# Side-chain replacements in a minibinder against a nucleotidyltransferase domain

## The target and its site

The target was a nucleotidyltransferase domain-containing protein from the TACK group of archaea, and its sequence may represent a single domain. No binder described here was made or assayed; all structures and binding outcomes were computed.

Target sequence: MESGRKALEHLNNYRAVAERVKSLVKAYWGDAVVYVFGSAVEGRYTAASDIDILIVVDGVSKEEGDRVKALIYERIDAPIELHIASRDEFEGWYKRFIEVLEEV

Starting sequence of the 93-residue minibinder: PSKIDILVAQMKKLGLEVTKEDVKEILKKAMKESTDVGKVVTKISRELAKLVVKKQAPGLSEEEKELLIEEKFAYLKWRFRPIIFKLVLEDQQ

The site on the target comprised an N-terminal helix bearing S3, K6, A7 and H10, a helical surface from K62 to E74, loops at A47 to D50 and D77 to P79, and the strand residues I80 and E81. The binder faced it with helix 4. In each round, a variant was ranked against the parent sequence, meaning the best design up to that point. Residues below belong to the binder unless assigned to the target.

## The binding face of helix 4

In round 1, W78V+F85N greatly weakened predicted affinity. W78 had rested against target K6, A7, H10 and D77 to P79, hydrogen bonding to D77 and the A78 backbone in that loop. F85 had covered target D66, K69, A70 and Y73. The variant could not be placed reliably, perhaps because two small side chains could not fill the space of two aromatic ones.

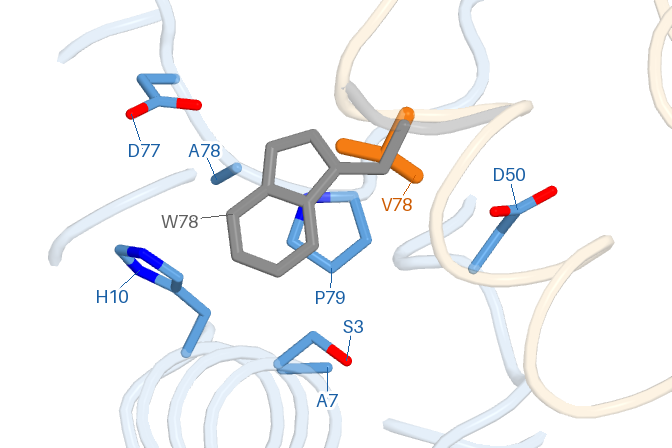
W78V is overlaid on the parent pose near target A7, H10 and D77, with the old side chain gray, the new one orange and target residues blue. Throughout, dashed lines are the polar contacts of just the one model drawn; only those that persist from model to model count as bonds in the text.

In round 2, predicted binding by the R79M+K86R variant surpassed that of the parent sequence. R79 had lain near the like charge of target K6, whereas methionine made no steady contact. R86 preserved the lysine's packing and salt bridge with target E74 and also reached target A70, while E71 lost its packing against target M1. Either relief of that particular repulsion or the broader reach of R86 may have helped, and both replacements were carried forward.

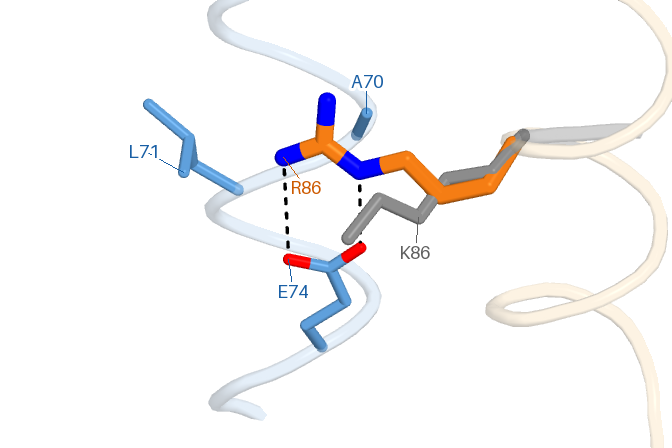
K86R is shown beside target A70, L71 and E74.

With R81V+P82T, in round 3, the complex was expected to be much less stable. R81 had formed a salt bridge with target D50, lain against target Y73 and hydrogen bonded to the backbone of target I80. P82 had touched target Y73 and E74. No dependable arrangement emerged for the variant. Valine has neither the charge nor the length of arginine, although the threonine may also have contributed.

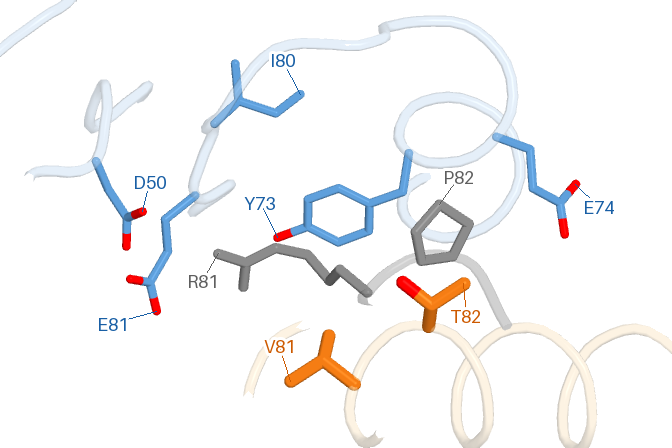
R81V+P82T is overlaid on the parent pose near target D50, Y73, E74 and I80.

For F85E+L89N, in round 4, the computed verdict was a severely impaired binder. Both original side chains had packed against target D66, and their polar substitutes left the binding mode unresolved. Glutamate plausibly removed a broad nonpolar surface while bringing negative charge near that aspartate.

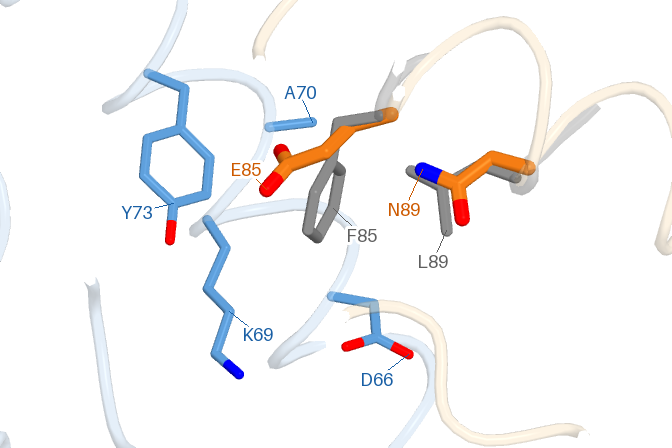
F85E+L89N is overlaid on the parent pose near target D66, K69, A70 and Y73.

Round 5, Y75R+R81E, amounted to a large predicted setback. Y75 had rested on target S3 and R81 had paired with target D50, but the new contacts could not be assigned with confidence. Reversing the charge at position 81 probably turned attraction into repulsion, though its effect was not isolated.

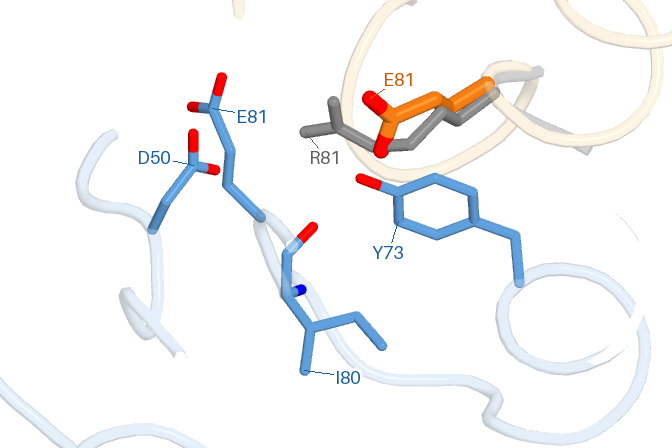
R81E is overlaid on the parent pose near target D50, Y73, I80 and E81.

In round 6, Q10E+Y75H weakened predicted affinity. Position 10, in helix 1, had no steady target contact with either side chain, and histidine still met target S3 as tyrosine had. Elsewhere, K77 gained a hydrogen bond to the backbone of target A48, and V37 lost its packing against target D66. These mixed changes did not clearly explain the decline.

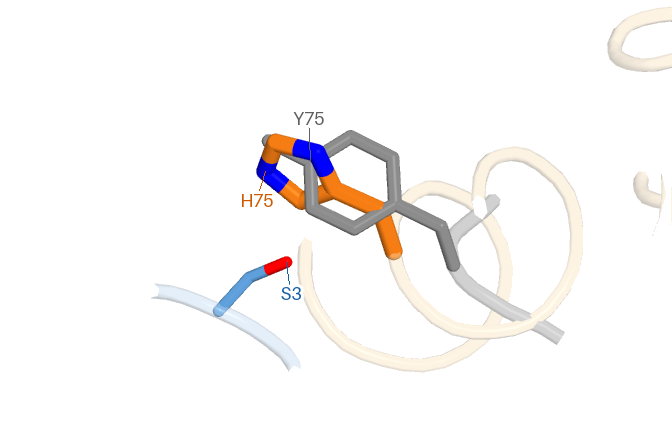
Y75H is shown beside target S3.

## Helix 3 and its neighbours on helix 4

In round 7, modelled binding by the T42K+M79K variant far surpassed that of the parent sequence. Neither original residue had engaged the target steadily. K42, in helix 3, now formed a salt bridge with target E81, K79 formed another with target D77, and K77 gained the hydrogen bond to the backbone of target A48. The lysines appeared to complement acidic groups at the site, although their shares of the benefit could not be separated. Both joined the parent sequence.

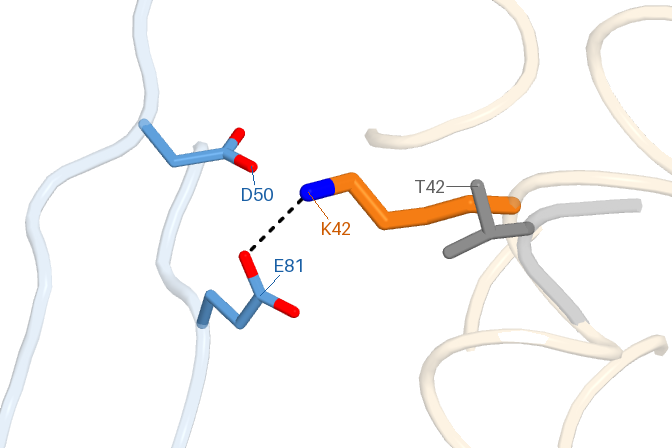
T42K is shown with target D50 and E81.

Once the binder acquired V37Y+F85Q, in round 8, the complex was predicted to be much less stable. V37, in helix 3, had only grazed target K62 and D66, and tyrosine settled against the latter. Glutamine, however, reduced the broad footprint of F85 to packing and a backbone hydrogen bond at target A70. W78 gained a hydrogen bond to the backbone of target A78, but K77 and R81 lost their backbone bonds, and R81 switched its salt bridge from target D50 to target E81. The disturbance thus seemed to spread along helix 4.

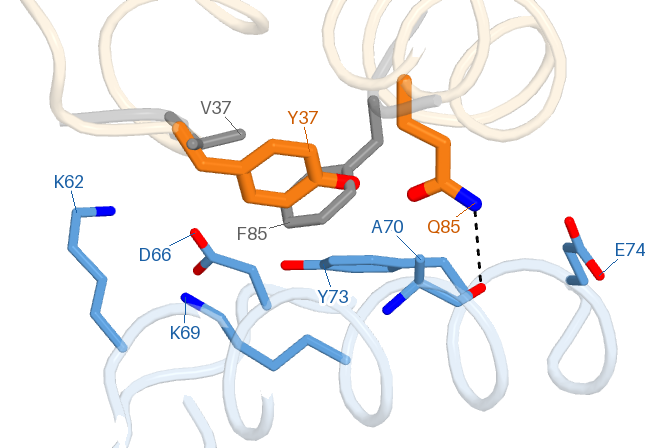
V37Y+F85Q is shown with target K62, D66, A70 and Y73.

The V37W+F85V variant of round 9 was judged a much poorer binder in the predictions. Tryptophan went well beyond the light touch of V37, hydrogen bonding to target D66 and lying against target D66, K69 and Y73, while K42 gained a salt bridge with target D50. Yet V85 retained only target A70 and Y73, R81 lost its bond to target I80, and R86 left target A70. A large ring on helix 3 apparently could not stand in for the one at position 85.

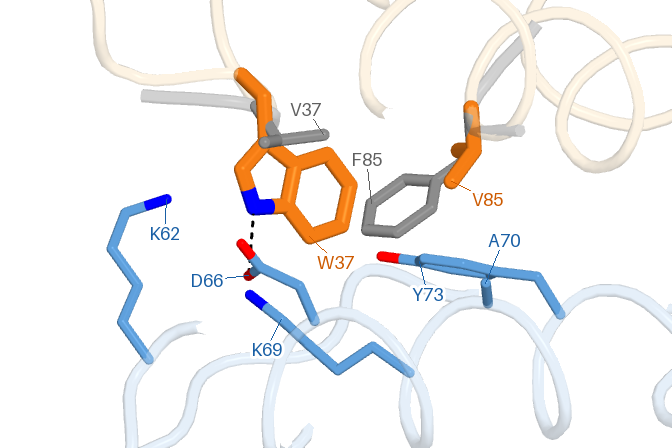
V37W+F85V is shown with target D66, K69, A70 and Y73.

The computed result for A74S+R86V, in round 10, was a large setback. Serine sat against target A48 as alanine had, but valine gave up the salt bridge with target E74 and only brushed target A70. Loss of that charge pair seemed the likelier cause, and a new bridge from K42 to target D50 did not rescue the variant.

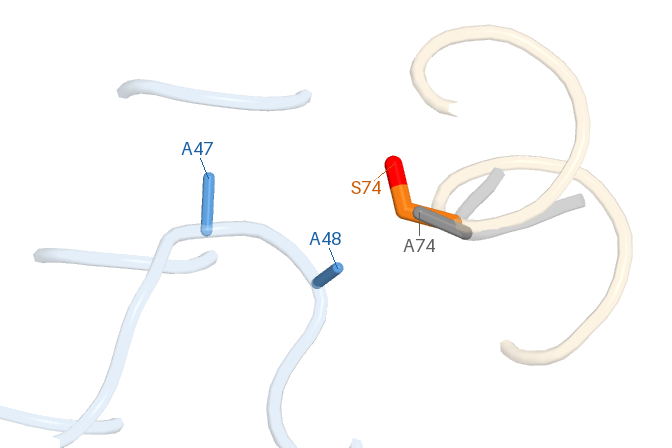
A74S is shown beside target A47 and A48.

## Around the target's loops and N-terminal helix

In round 11, W78M+L89Q sharply lowered predicted affinity. W78 had spanned the target's N-terminal helix and its D77 to P79 loop, and L89 had rested on target D66. The variant had no trustworthy placement. Methionine, although hydrophobic, lacks the flat ring and hydrogen bond donor of tryptophan, which may account for part of the loss.

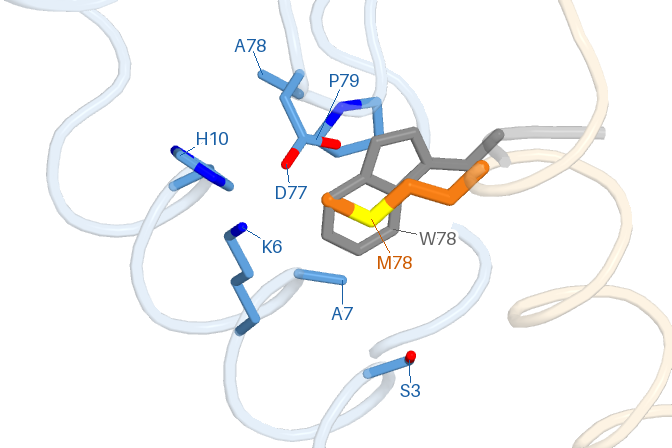
W78M is shown among target K6, A7, H10, D77 and P79.

In round 12, computed binding by the E71L+R81E variant trailed far behind that of the parent sequence. E71 had scarcely reached target M1, whereas R81 had engaged target D50, Y73 and I80. As in round 5, the binding geometry became uncertain, consistent with glutamate being poorly suited to a position facing target D50.

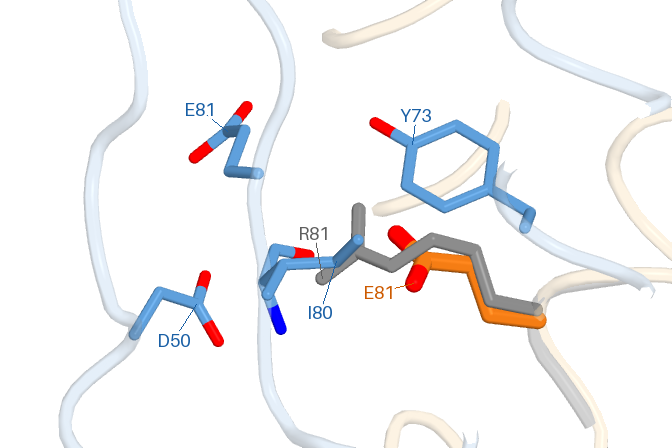
R81E is superimposed on the parent pose beside target D50, Y73, I80 and E81.

With S45M+Y75H, in round 13, a less stable complex was expected. Position 45, in helix 3, made no lasting target contact before or after, and histidine only skimmed target S3. New contacts included a salt bridge from D36 to target K62 and packing of K77 and R81 against target D50 and E81, respectively. However, R81 lost its bond to target I80, and R86 left target A70. Both histidine variants had now fallen short, suggesting a preference for tyrosine, although neither isolated the replacement.

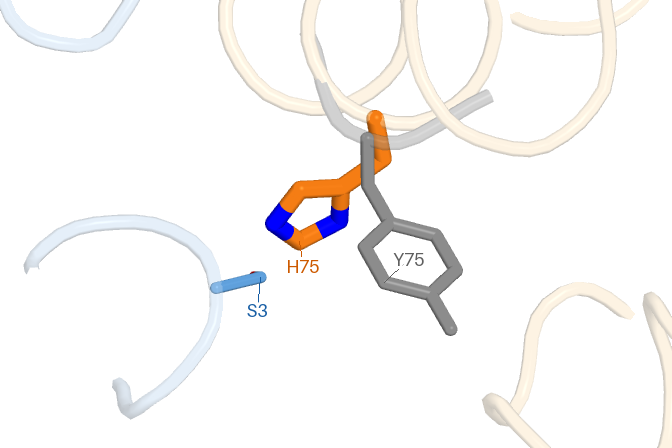
Y75H is shown next to target S3.

For W78F+F85V, in round 14, the predicted verdict was a greatly impaired binder. The extensive contacts of W78 and F85 gave way to a model too uncertain to interpret. Phenylalanine kept position 78 aromatic but was smaller and could not donate a hydrogen bond to target D77. Because F85V had also accompanied a large loss in round 9, the cost of W78F itself remained unknown.

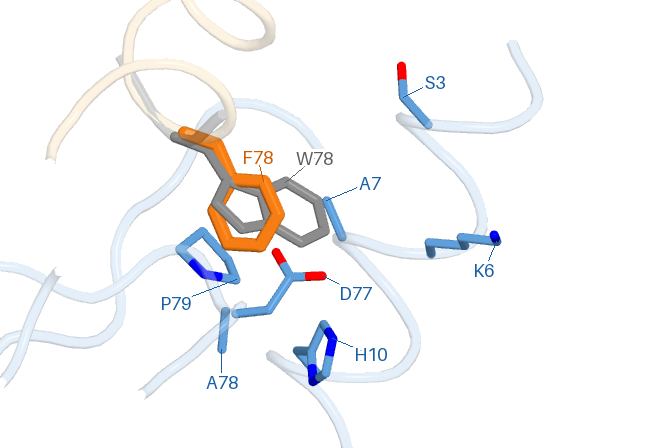
W78F is overlaid on the parent pose near target K6, H10, D77 and P79.

Round 15, W78I+K79R, was a major setback in predicted binding. Of the tryptophan's partners, isoleucine kept only target P79, and arginine lost the salt bridge that K79 had made with target D77. K42 gained a bridge to target D50, but neither replaced position now held target D77. Positive charge alone appeared insufficient at position 79, where side-chain shape or support from W78 may have mattered.

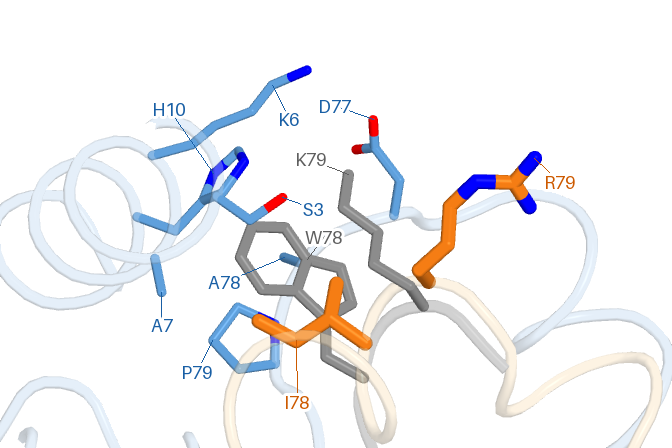
W78I+K79R is shown with target K6, H10, D77 and P79.

## The supporting helices and the middle of the interface

In round 16, L14S+I44M improved predicted affinity. Neither position 14 in helix 1 nor position 44 in helix 3 contacted the target steadily, before or after. The only gain was packing between R86 and target E74. A small adjustment within the binder was possible, but the contacts did not establish a cause. Both replacements were carried forward.

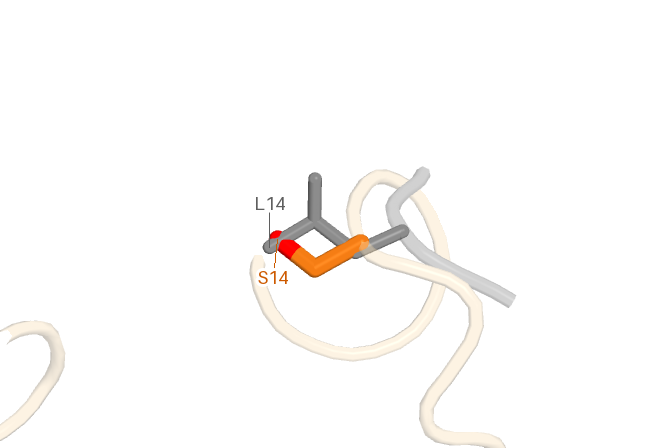
L14S is shown with no target residue near enough to be drawn.

In round 17, modelled binding by the Y75K+K77R variant fell far below that of the parent sequence. R77 kept the lysine's hydrogen bond to the backbone of target A48 and its salt bridge with target D50, and added packing against that aspartate. K75 lost the tyrosine's contact with target S3. This fitted the earlier declines whenever Y75 was replaced, although a penalty from the bulkier R77 could not be excluded.

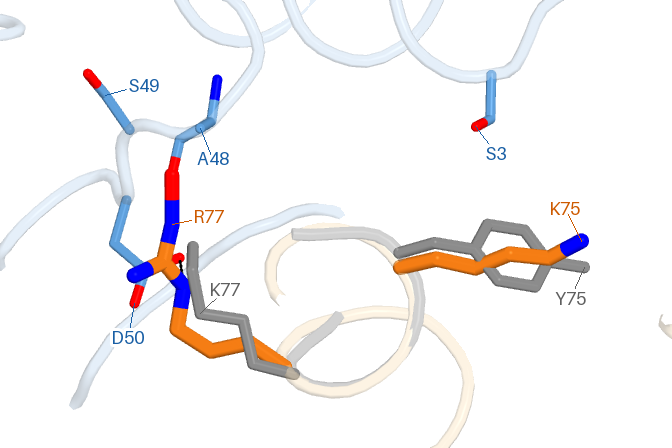
Y75K+K77R is shown with target S3, A48, S49 and D50.

Given W78V+F85L, in round 18, the complex was expected to be far less stable. The two rings had covered both helical parts of the site, and without them no reliable binding mode was found. Since both substitutes were nonpolar, hydrophobicity alone seemed unable to replace the size and shape of the aromatic pair.

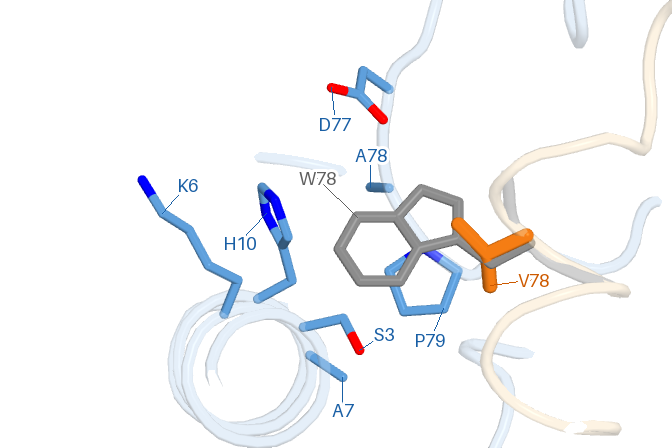
W78V is superimposed on the parent pose beside target K6, A7, H10, D77 and P79.

## The interface as a whole

The highest-ranked design was the variant from round 16. It differed from the start by L14S+T42K+I44M+R79K+K86R, had a confidently modelled interface, and was predicted to bind far better than the starting design.

Final sequence: PSKIDILVAQMKKSGLEVTKEDVKEILKKAMKESTDVGKVVKKMSRELAKLVVKKQAPGLSEEEKELLIEEKFAYLKWKFRPIIFRLVLEDQQ

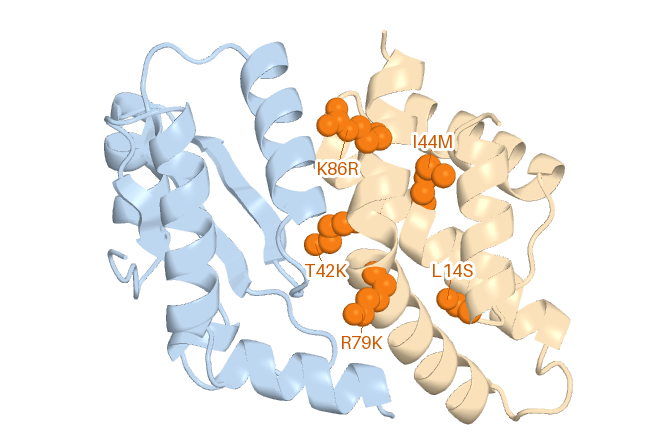
The final complex is shown with the target pale blue, the binder pale orange and the side chains that differ from the start as orange spheres.

The predictions favored an interface carried by helix 4, with tryptophan at position 78 between the target's N-terminal helix and its D77 to P79 loop, and phenylalanine at 85 across target D66 to Y73. Between them, they favored arginine at 81, which reached target D50, Y73 and the backbone of target I80. Tyrosine was preferred at 75, while V37, A74, P82 and L89 supplied the surrounding packing.

Around this core, the favored designs placed basic side chains opposite the target's acidic ones: K42 with target E81, K77 with target D50, K79 with target D77 and R86 with target E74. S14 and M44 were favored together, without an evident direct role.

The predictions argued against smaller or non-aromatic residues at 78 and 85, an acidic or short residue at 81, histidine or basic residues at 75, and loss of the positive charge at 86. Because replacements were always made in pairs, each of these positional preferences remained an inference, best supported at 75, 78, 81 and 85, where different variants pointed the same way.